Scientist: An arginine stands out on a loop of our target, a putative peroxiredoxin from Basidiomycota, beside a largely nonpolar strand and helix. The binder is a nanobody, numbered sequentially rather than by an antibody scheme.

The target sequence is: MANIKIGDTIPEGTFMHVPWTPDLESKLACGVPSKLDIHKEWKGKKVVLFSVPGAFTPTCHVNHLPGYLQNFQELKNKGVDVIAVLAANDPFVMSGWGKVNGTKDKILTLSDGNANWSRSLGLVRPDSKDAALGMRTARYALIIDDLVVKYIGVEPERGVTVSGVAAVLANL

The starting binder is: QLQLVESGGGLVQAGGSLRLSCTASGSADMMGWFRQGPGKEREFVAVIKVSNGNTYYVDSVKGRFTISRDNAKNTLYLQMNSLKSEDTAVYYCAAKLAGQYYFAYWGKGTRVTVSS

Modelled complex:
């Protein structure tokens, strides 16, 4: 059960990520992880944050992230300042996943290490026995305006419904 | 407890049209159409936000499918034009209430088969 509701201020948190630069387009290039303090960076901003159980996993890779990429411009037209995806993968995996998908500077790829931030919201997967993947985040989406939650969609099972870009756009 | 009943599925030739209906027993915050093709995960097709009438579609159906709602009858429609074989699927009506974070209510589905 989620510990967060519409109208709440998001918890403080720091995600690791590899900031995108044009050099990182080479598959032989690696970036340097840095911290992103969401209360500092997202203050005064309209943010769409979505979570996937894992980078490169089937639904995440073929449906969820590509959907947001294909609709990036419409999200910006609706006043979204920041679009970010998180998963429990390390920041190097998240950076590589972004590179393969062409997220560039359009969508931040954030590492929620050990799913700690998502866990504070009650938004973790119960069990990932089939894949030996460790603690993973649930599939969800938030619309956050100046650190205040305006929309929450949490997938109860496989598939992209309330956490997809169409549901987010409907609520902007 | 909201009940959703779909109708209008059937067999249609490629290039043809079909209109799906979904009767809801009450009001919802969002309603939508989802589909599940053979061997595939259920995928989003179209959604409408009831309060403002805004609609959104998966790219593969834009310009061919139209979602609409008759507010007086609590009935959701999906007009499907220029159908392709890849549109073959079981189509599900779904609804989410304002206090819920997910689509909690689903119909049993109606089958659409597009023959080439």
């Amino acid at each position: 059960m989620a510990n967060i509701k519409i109208g709440d201020t998001i918890p403080e948190g720091t995600f690791m990520h590899v900031p995108w630069t044009p050099d990182l387009e080479s598959k032989l290039a690696c970036g340097v992880p840095s911290k992103l303090d969401i209360h500092k960076e997202w203050k005064g901003k309209k943010v769409v944050l979505f979570s996937v159980p894992g980078a490169f996993t089937p639904t995440c890779h073929v449906n969820h992230l590509p959907g947001y990429l294909q609709n990036f411009q419409e999200l910006k037209n609706k006043g979204v300042d920041v679009i970010a995806v998180l998963a429990a993968n390390d920041p190097f995996v998240m950076s590589g996943w972004g590179k393969v998908n062409g997220t560039k500077d359009k969508i931040l790829t954030l590492s929620d290490g050990n799913a700690n931030w998502s866990r504070s919201l009650g938004l973790v997967r119960p069990d990932s026995k089939d894949a030996a993947l460790g603690m993973r985040t649930a599939r969800y989406a938030l619309i956050i305006d100046d650190l205040v939650v305006k929309y929450i969609g949490v997938e109860p099972e496989r598939g992209v419904t309330v956490s997809g870009v169409a549901a987010v756009l409907a609520n902007l | 407890q909201l009940q959703l009943v779909e109708s209008g599925g059937g067999l249609v030739q490629a290039g043809g049209s079909l209109r799906l209906s979904c009767t809801a027993s009450g009001s919802a915050d969002m309603m939508g159409w989802f589909r599940q093709g053979p061997g595939k995960e259920r995928e989003f097709v179209a959604v409408i936000k009831v309060s403002n009438g805004n609609t959104y579609y998966v790219d593969s159906v834009k310009g061919r499918f139209t979602i609409s709602r008759d507010n007086a009858k609590n009935t959701l429609y999906l007009q499907m034009n220029s159908l392709k074989s890849e549109d073959t699927a079981v189509y599900y009506c779904a609804a989410k209430l304002a206090g819920q974070y997910y689509f909690a209510y689903w119909g049993k589905g109606t089958r659409v088969t597009v023959s080439s």

How do they meet?

Colleague: Every structure and outcome here is computed, not measured. Binder Glu41 forms a salt bridge with that arginine, Arg158, and hydrogen-bonds to target Thr59. Binder Phe34 rests on target Thr161, and binder Phe44 on target Ala166.

Scientist: Take V47L+Y101V. Binder Val47 touches target Ala166, while binder Tyr101 touches target Ala2, Ile152 and Val154, sharing a backbone hydrogen bond with Val154. True or false: binding changes very little.

Colleague: False; predicted binding improves greatly, and this becomes the parent sequence. Leu47 additionally reaches target Ala167, perhaps filling space along the helix. Val101 loses Ala2 but keeps the strand contacts and backbone bond, while binder Tyr56 loses a hydrogen bond to target Lys78. Neither mutation can take sole credit.

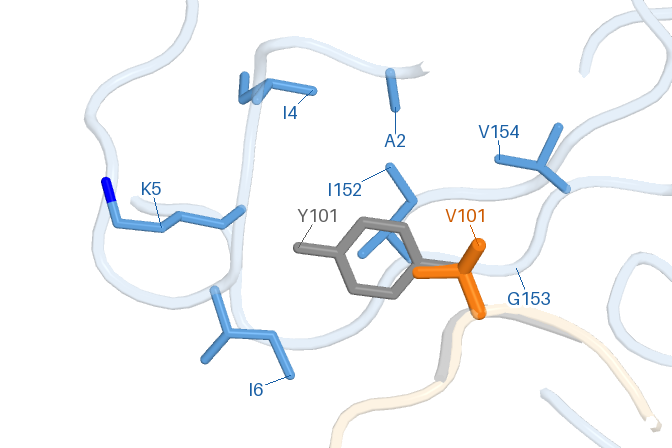
Y101V near target Ala2, Ile152 and Val154, with the old side chain gray, the new orange and target residues blue. These views use one predicted model apiece and draw its polar contacts as dashes; the text counts only contacts that most of the models share.

Scientist: In M30F+Y102W, the outgoing Met30 grazes target Tyr151, Ala167, Ala170 and Asn171, and Tyr102 lies against target Pro156. How does engagement change?

Colleague: It is predicted to weaken sharply, so the parent sequence stays. No reliable pose emerges, though the larger rings may crowd the interface.

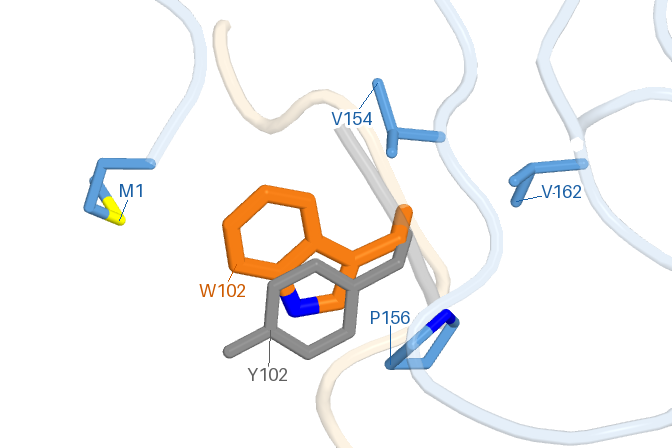
Y102W beside target Val154, Pro156 and Val162.

Scientist: Should Y102I+F103M bind worse than the parent sequence? Tyr102 meets target Pro156, and Phe103 covers target Thr161 and Val162.

Colleague: No, it is expected to bind better, and both mutations join the parent sequence. Ile102 keeps Pro156 and adds target Val154, while Met103 retains the phenylalanine's partners. Nonaromatic, hydrophobic side chains may fit this strand and loop more closely.

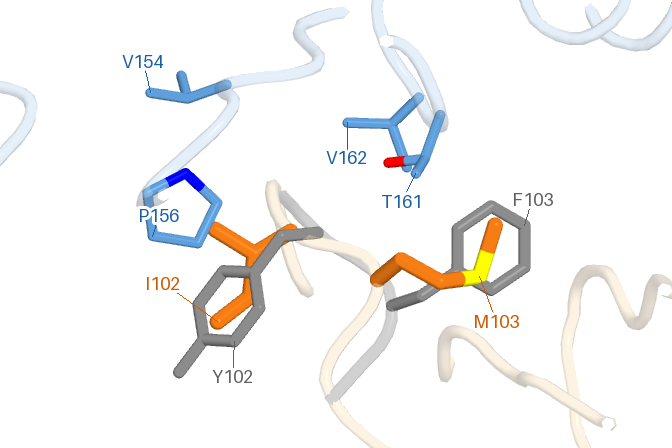
Y102I+F103M against target Val154, Pro156, Thr161 and Val162.

Scientist: D29N+Y56R replaces Asp29, which brushes target Asn171, and Tyr56, which lies across target Ala166, Leu169 and Ala170. True or false: binding hardly changes.

Colleague: False; computed binding deteriorates severely, with no dependable pose. A charged arginine may be a poor cover for that nonpolar helix face.

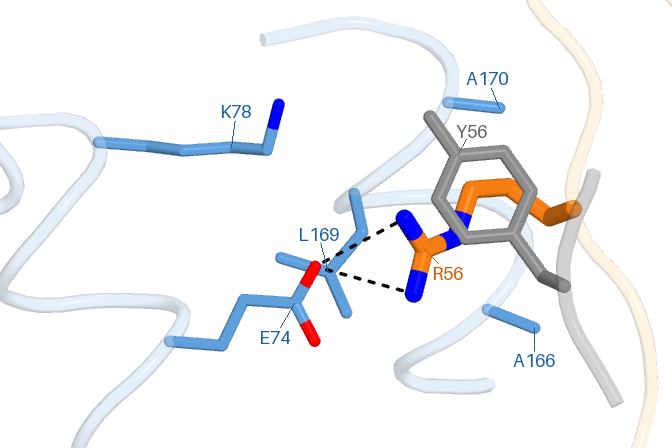
Y56R near target Lys78, Ala166, Leu169 and Ala170.

Scientist: How does I102V+M103Y affect engagement? Ile102 touches target Val154 and Pro156, and Met103 touches target Thr161 and Val162.

Colleague: Predicted engagement falls steeply, and the binder's placement is uncertain. Valine shortens one side chain while tyrosine adds a rigid ring and hydroxyl to the other, and either might spoil the fit.

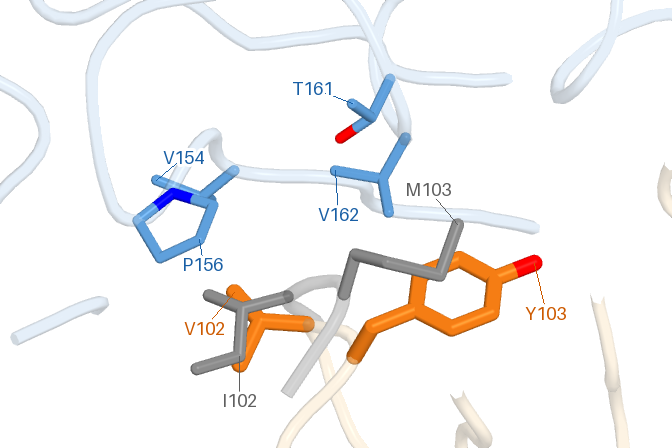
I102V+M103Y beside target Val154, Pro156, Thr161 and Val162.

Scientist: Should K49L+M103Y bind worse? Lys49 rests on target Ala170 and hydrogen-bonds to target Asn171, while Met103 meets the same loop.

Colleague: Yes, far worse in the prediction, without a trustworthy pose. Leucine cannot make that hydrogen bond. Tyr103 again accompanies a loss, though here too it has company.

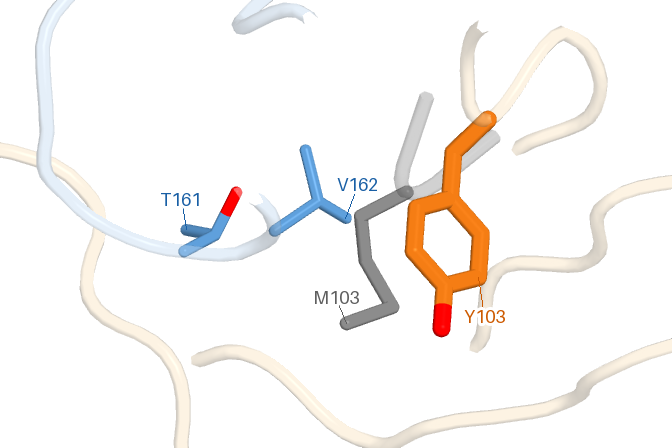
M103Y beside target Thr161 and Val162.

Scientist: Y56W+V101W changes Tyr56 on the target helix and Val101 on target Ile152 and Val154. True or false: this makes little difference.

Colleague: False; modelled binding is much poorer. The new contacts are unresolved, but tryptophan may be too bulky at either position.

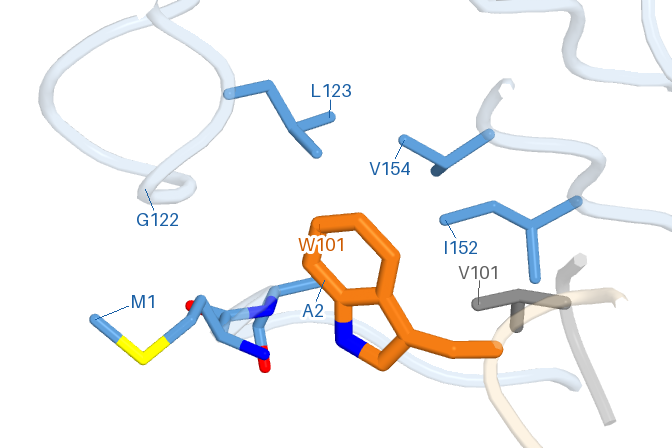
V101W near target Leu123, Ile152 and Val154.

Scientist: What does K49V+V101I do to engagement? Lys49 reaches target Ala170 and Asn171, and Val101 sits along the target strand.

Colleague: It greatly weakens predicted engagement and leaves no convincing pose. Isoleucine is a modest change, so I suspect the loss of lysine's reach and hydrogen bond.

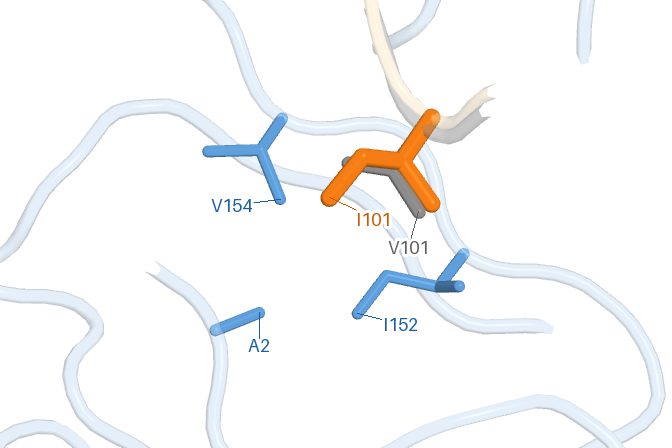
V101I near target Ala2, Ile152 and Val154.

Scientist: Is Y56I+M103R likely to bind worse? Tyr56 covers target Ala166, Leu169 and Ala170, and Met103 covers target Thr161 and Val162.

Colleague: Yes, it is predicted to be far worse, with no settled placement. Isoleucine lacks the ring's broad face, and arginine may bring an unpartnered charge against Val162.

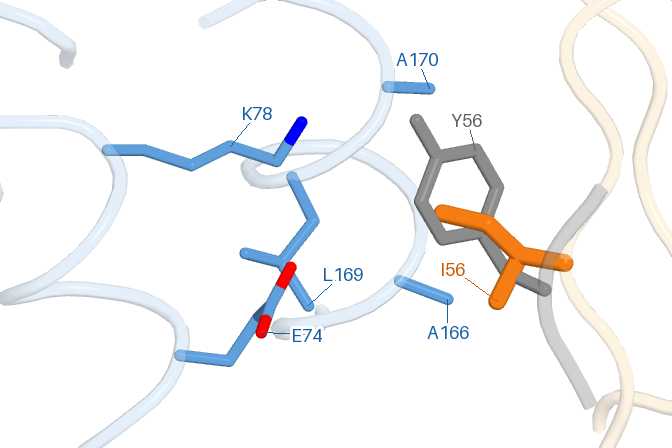
Y56I beside target Ala166, Leu169 and Ala170.

Scientist: Consider M30L+I102N. Met30 now rests on target Ala167, and Ile102 on target Val154 and Pro156. True or false: binding stays much the same.

Colleague: False; predicted binding declines. Leu30 only skims target Ala167, Ala170 and Asn171, while polar Asn102 keeps Pro156 but loses Val154. Looser nonpolar packing is a plausible cause.

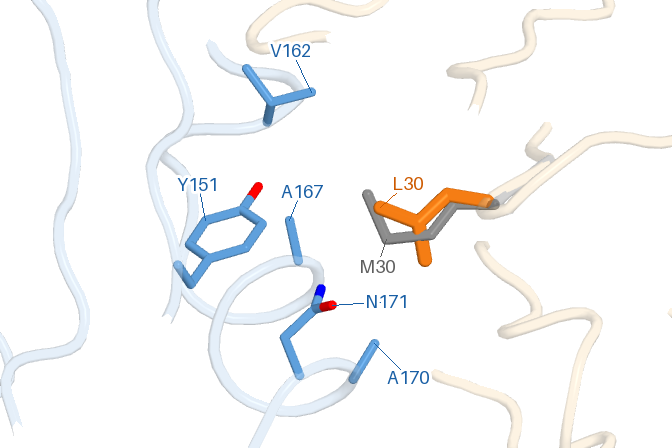
M30L near target Ala167, Ala170 and Asn171.

Scientist: M30G+I102L replaces those same residues, which touch the target's helix and its Val154 and Pro156. How does engagement respond?

Colleague: Computed engagement drops heavily, and the pose is uncertain. Glycine removes a packing side chain, while leucine branches differently from isoleucine and may fit less well.

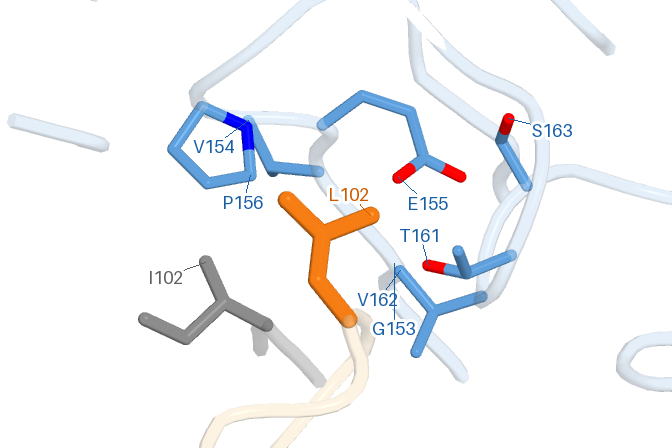
I102L laid onto the parent sequence's pose, near target Val154, Pro156 and Val162.

Scientist: Should V101Y+I102P bind worse? Val101 touches target Ile152 and pairs its backbone with target Val154, while Ile102 spans Val154 and Pro156.

Colleague: Yes, it is expected to be much worse, with no reliable pose. Tyr101 makes the backbone bond in the starting design, so suspicion leans toward proline, which could distort that pairing.

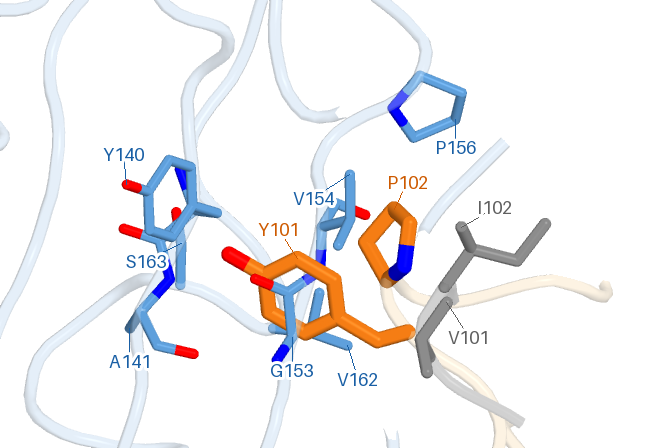
V101Y+I102P laid onto the parent sequence's pose, near target Gly153, Val154 and Pro156.

Scientist: Y56H+K96L alters Tyr56 on the target helix and Lys96, which grazes target Tyr151 and Val162. True or false: binding barely moves.

Colleague: False; predicted binding deteriorates greatly. His56 keeps target Leu169 and Ala170 but loses Ala166. Binder Leu96, Glu41 and Ile102 gain packing against target Val162, Thr59 and Tyr151, respectively. However, binder Met30 leaves target Ala167, Ile102 leaves target Pro156, and binder Val101 loses its backbone bond, suggesting a shift into a poorer fit.

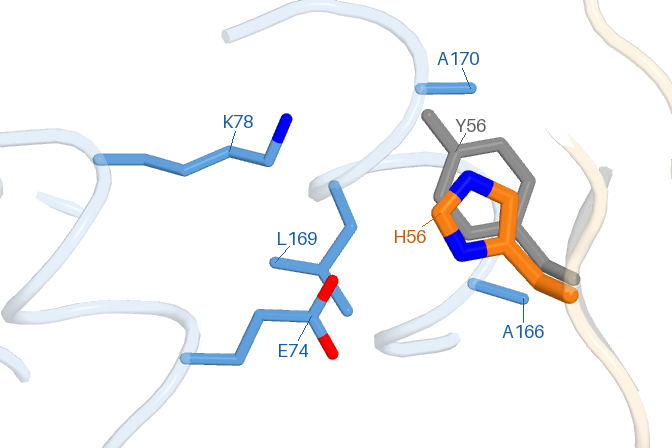
Y56H beside target Ala166, Leu169 and Ala170.

Scientist: How does V101R+M103F change engagement? Val101 contacts target Ile152 and Val154, and Met103 contacts target Thr161 and Val162.

Colleague: It weakens modelled engagement. Both new residues keep those partners, the backbone bond survives, and Arg101 adds a hydrogen bond to the backbone of target Ile4. The contacts don't explain this loss.

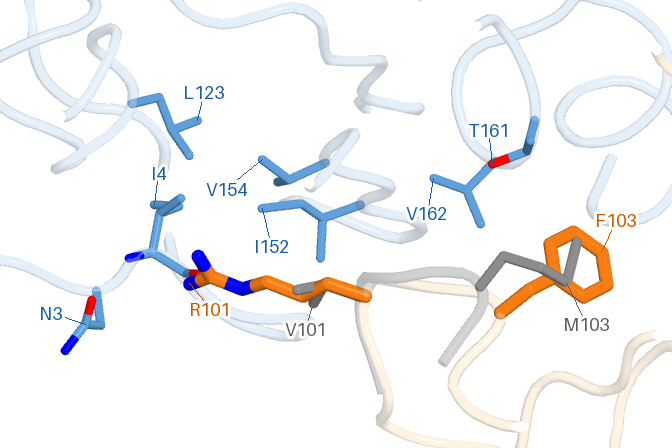
V101R+M103F near target Ile4, Ile152, Val154, Thr161 and Val162.

Scientist: Would the K49S+K96N mutant bind worse? Lys49 meets target Ala170 and Asn171, and Lys96 lightly touches target Tyr151 and Val162.

Colleague: Yes, predicted binding is far worse, and its geometry is unclear. Serine can hydrogen-bond but may be too short to reach Asn171.

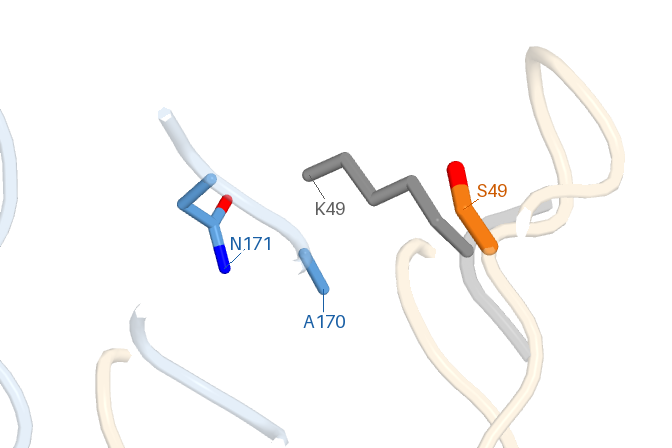
K49S laid onto the parent sequence's pose, beside target Ala170 and Asn171.

Scientist: L47G+Y56I replaces Leu47, on target Ala166 and Ala167, and Tyr56, on target Ala166, Leu169 and Ala170. True or false: binding is little affected.

Colleague: False; computed binding falls sharply, without a credible pose. Both mutations shrink side chains facing the helix, probably leaving its small alanines poorly covered.

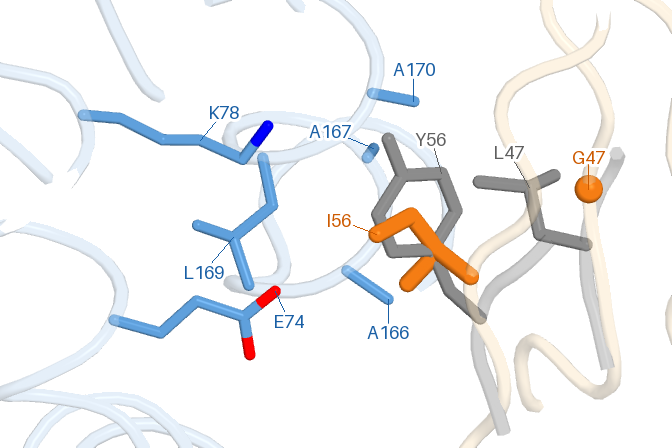
L47G+Y56I near target Ala166, Ala167, Leu169 and Ala170.

Scientist: How does K49M+V101W alter engagement? Lys49 touches target Ala170 and Asn171, and Val101 touches target Ile152 and Val154.

Colleague: Predicted engagement is much weaker, with no firm placement. Methionine offers length without lysine's hydrogen-bond donor, and tryptophan may crowd the strand.

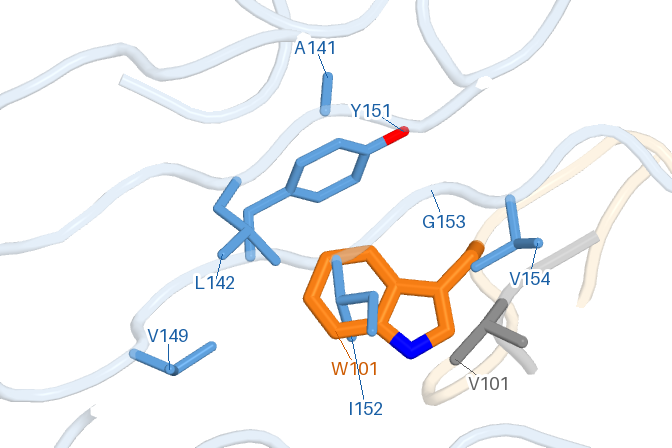
V101W laid onto the parent sequence's pose, near target Tyr151, Ile152 and Val154.

Scientist: Which design comes out best overall?

Colleague: The V47L+Y101V+Y102I+F103M mutant, which is predicted to bind far better than the start and has a confidently modelled interface.

Its sequence is: QLQLVESGGGLVQAGGSLRLSCTASGSADMMGWFRQGPGKEREFVALIKVSNGNTYYVDSVKGRFTISRDNAKNTLYLQMNSLKSEDTAVYYCAAKLAGQVIMAYWGKGTRVTVSS

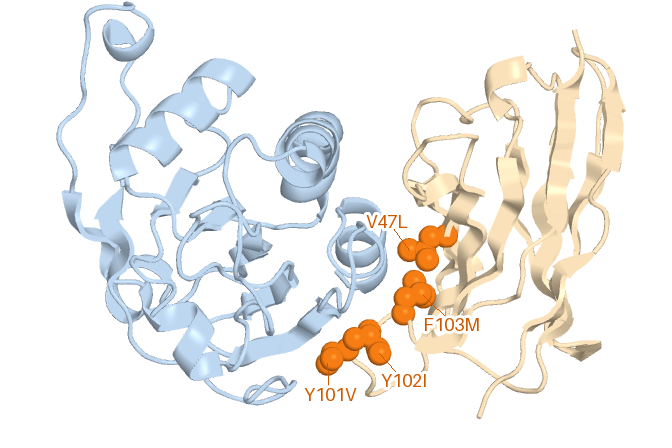
The whole final complex, with the target pale blue, the binder pale orange and side chains that differ from the start as orange spheres.

Scientist: So what does this target want from a binder?

Colleague: The predictions favor nonpolar cover for the target helix from Ala166 to Ala170, supplied by binder Met30, Phe44, Leu47 and the broad ring of Tyr56. Along the target's strand and loop, they favor medium-sized hydrophobic residues: binder Val101 on Ile152 and Val154 with its backbone bond intact, Ile102 on Val154 and Pro156, and Met103 on Thr161 and Val162. The binder's aromatic Phe34 and Trp106 also cover Thr161. Charged side chains make the polar links, binder Glu41 to target Arg158 and Thr59, and binder Lys49 to target Asn171.

They disfavor mutants that replace Lys49 or Tyr56, strip positions 30 or 47 to glycine, or put large rings, arginine, asparagine or proline into the stretch from 101 to 103. Even conservative swaps there appear in poorer mutants. Because the mutations all come in pairs, each single-position preference remains an inference.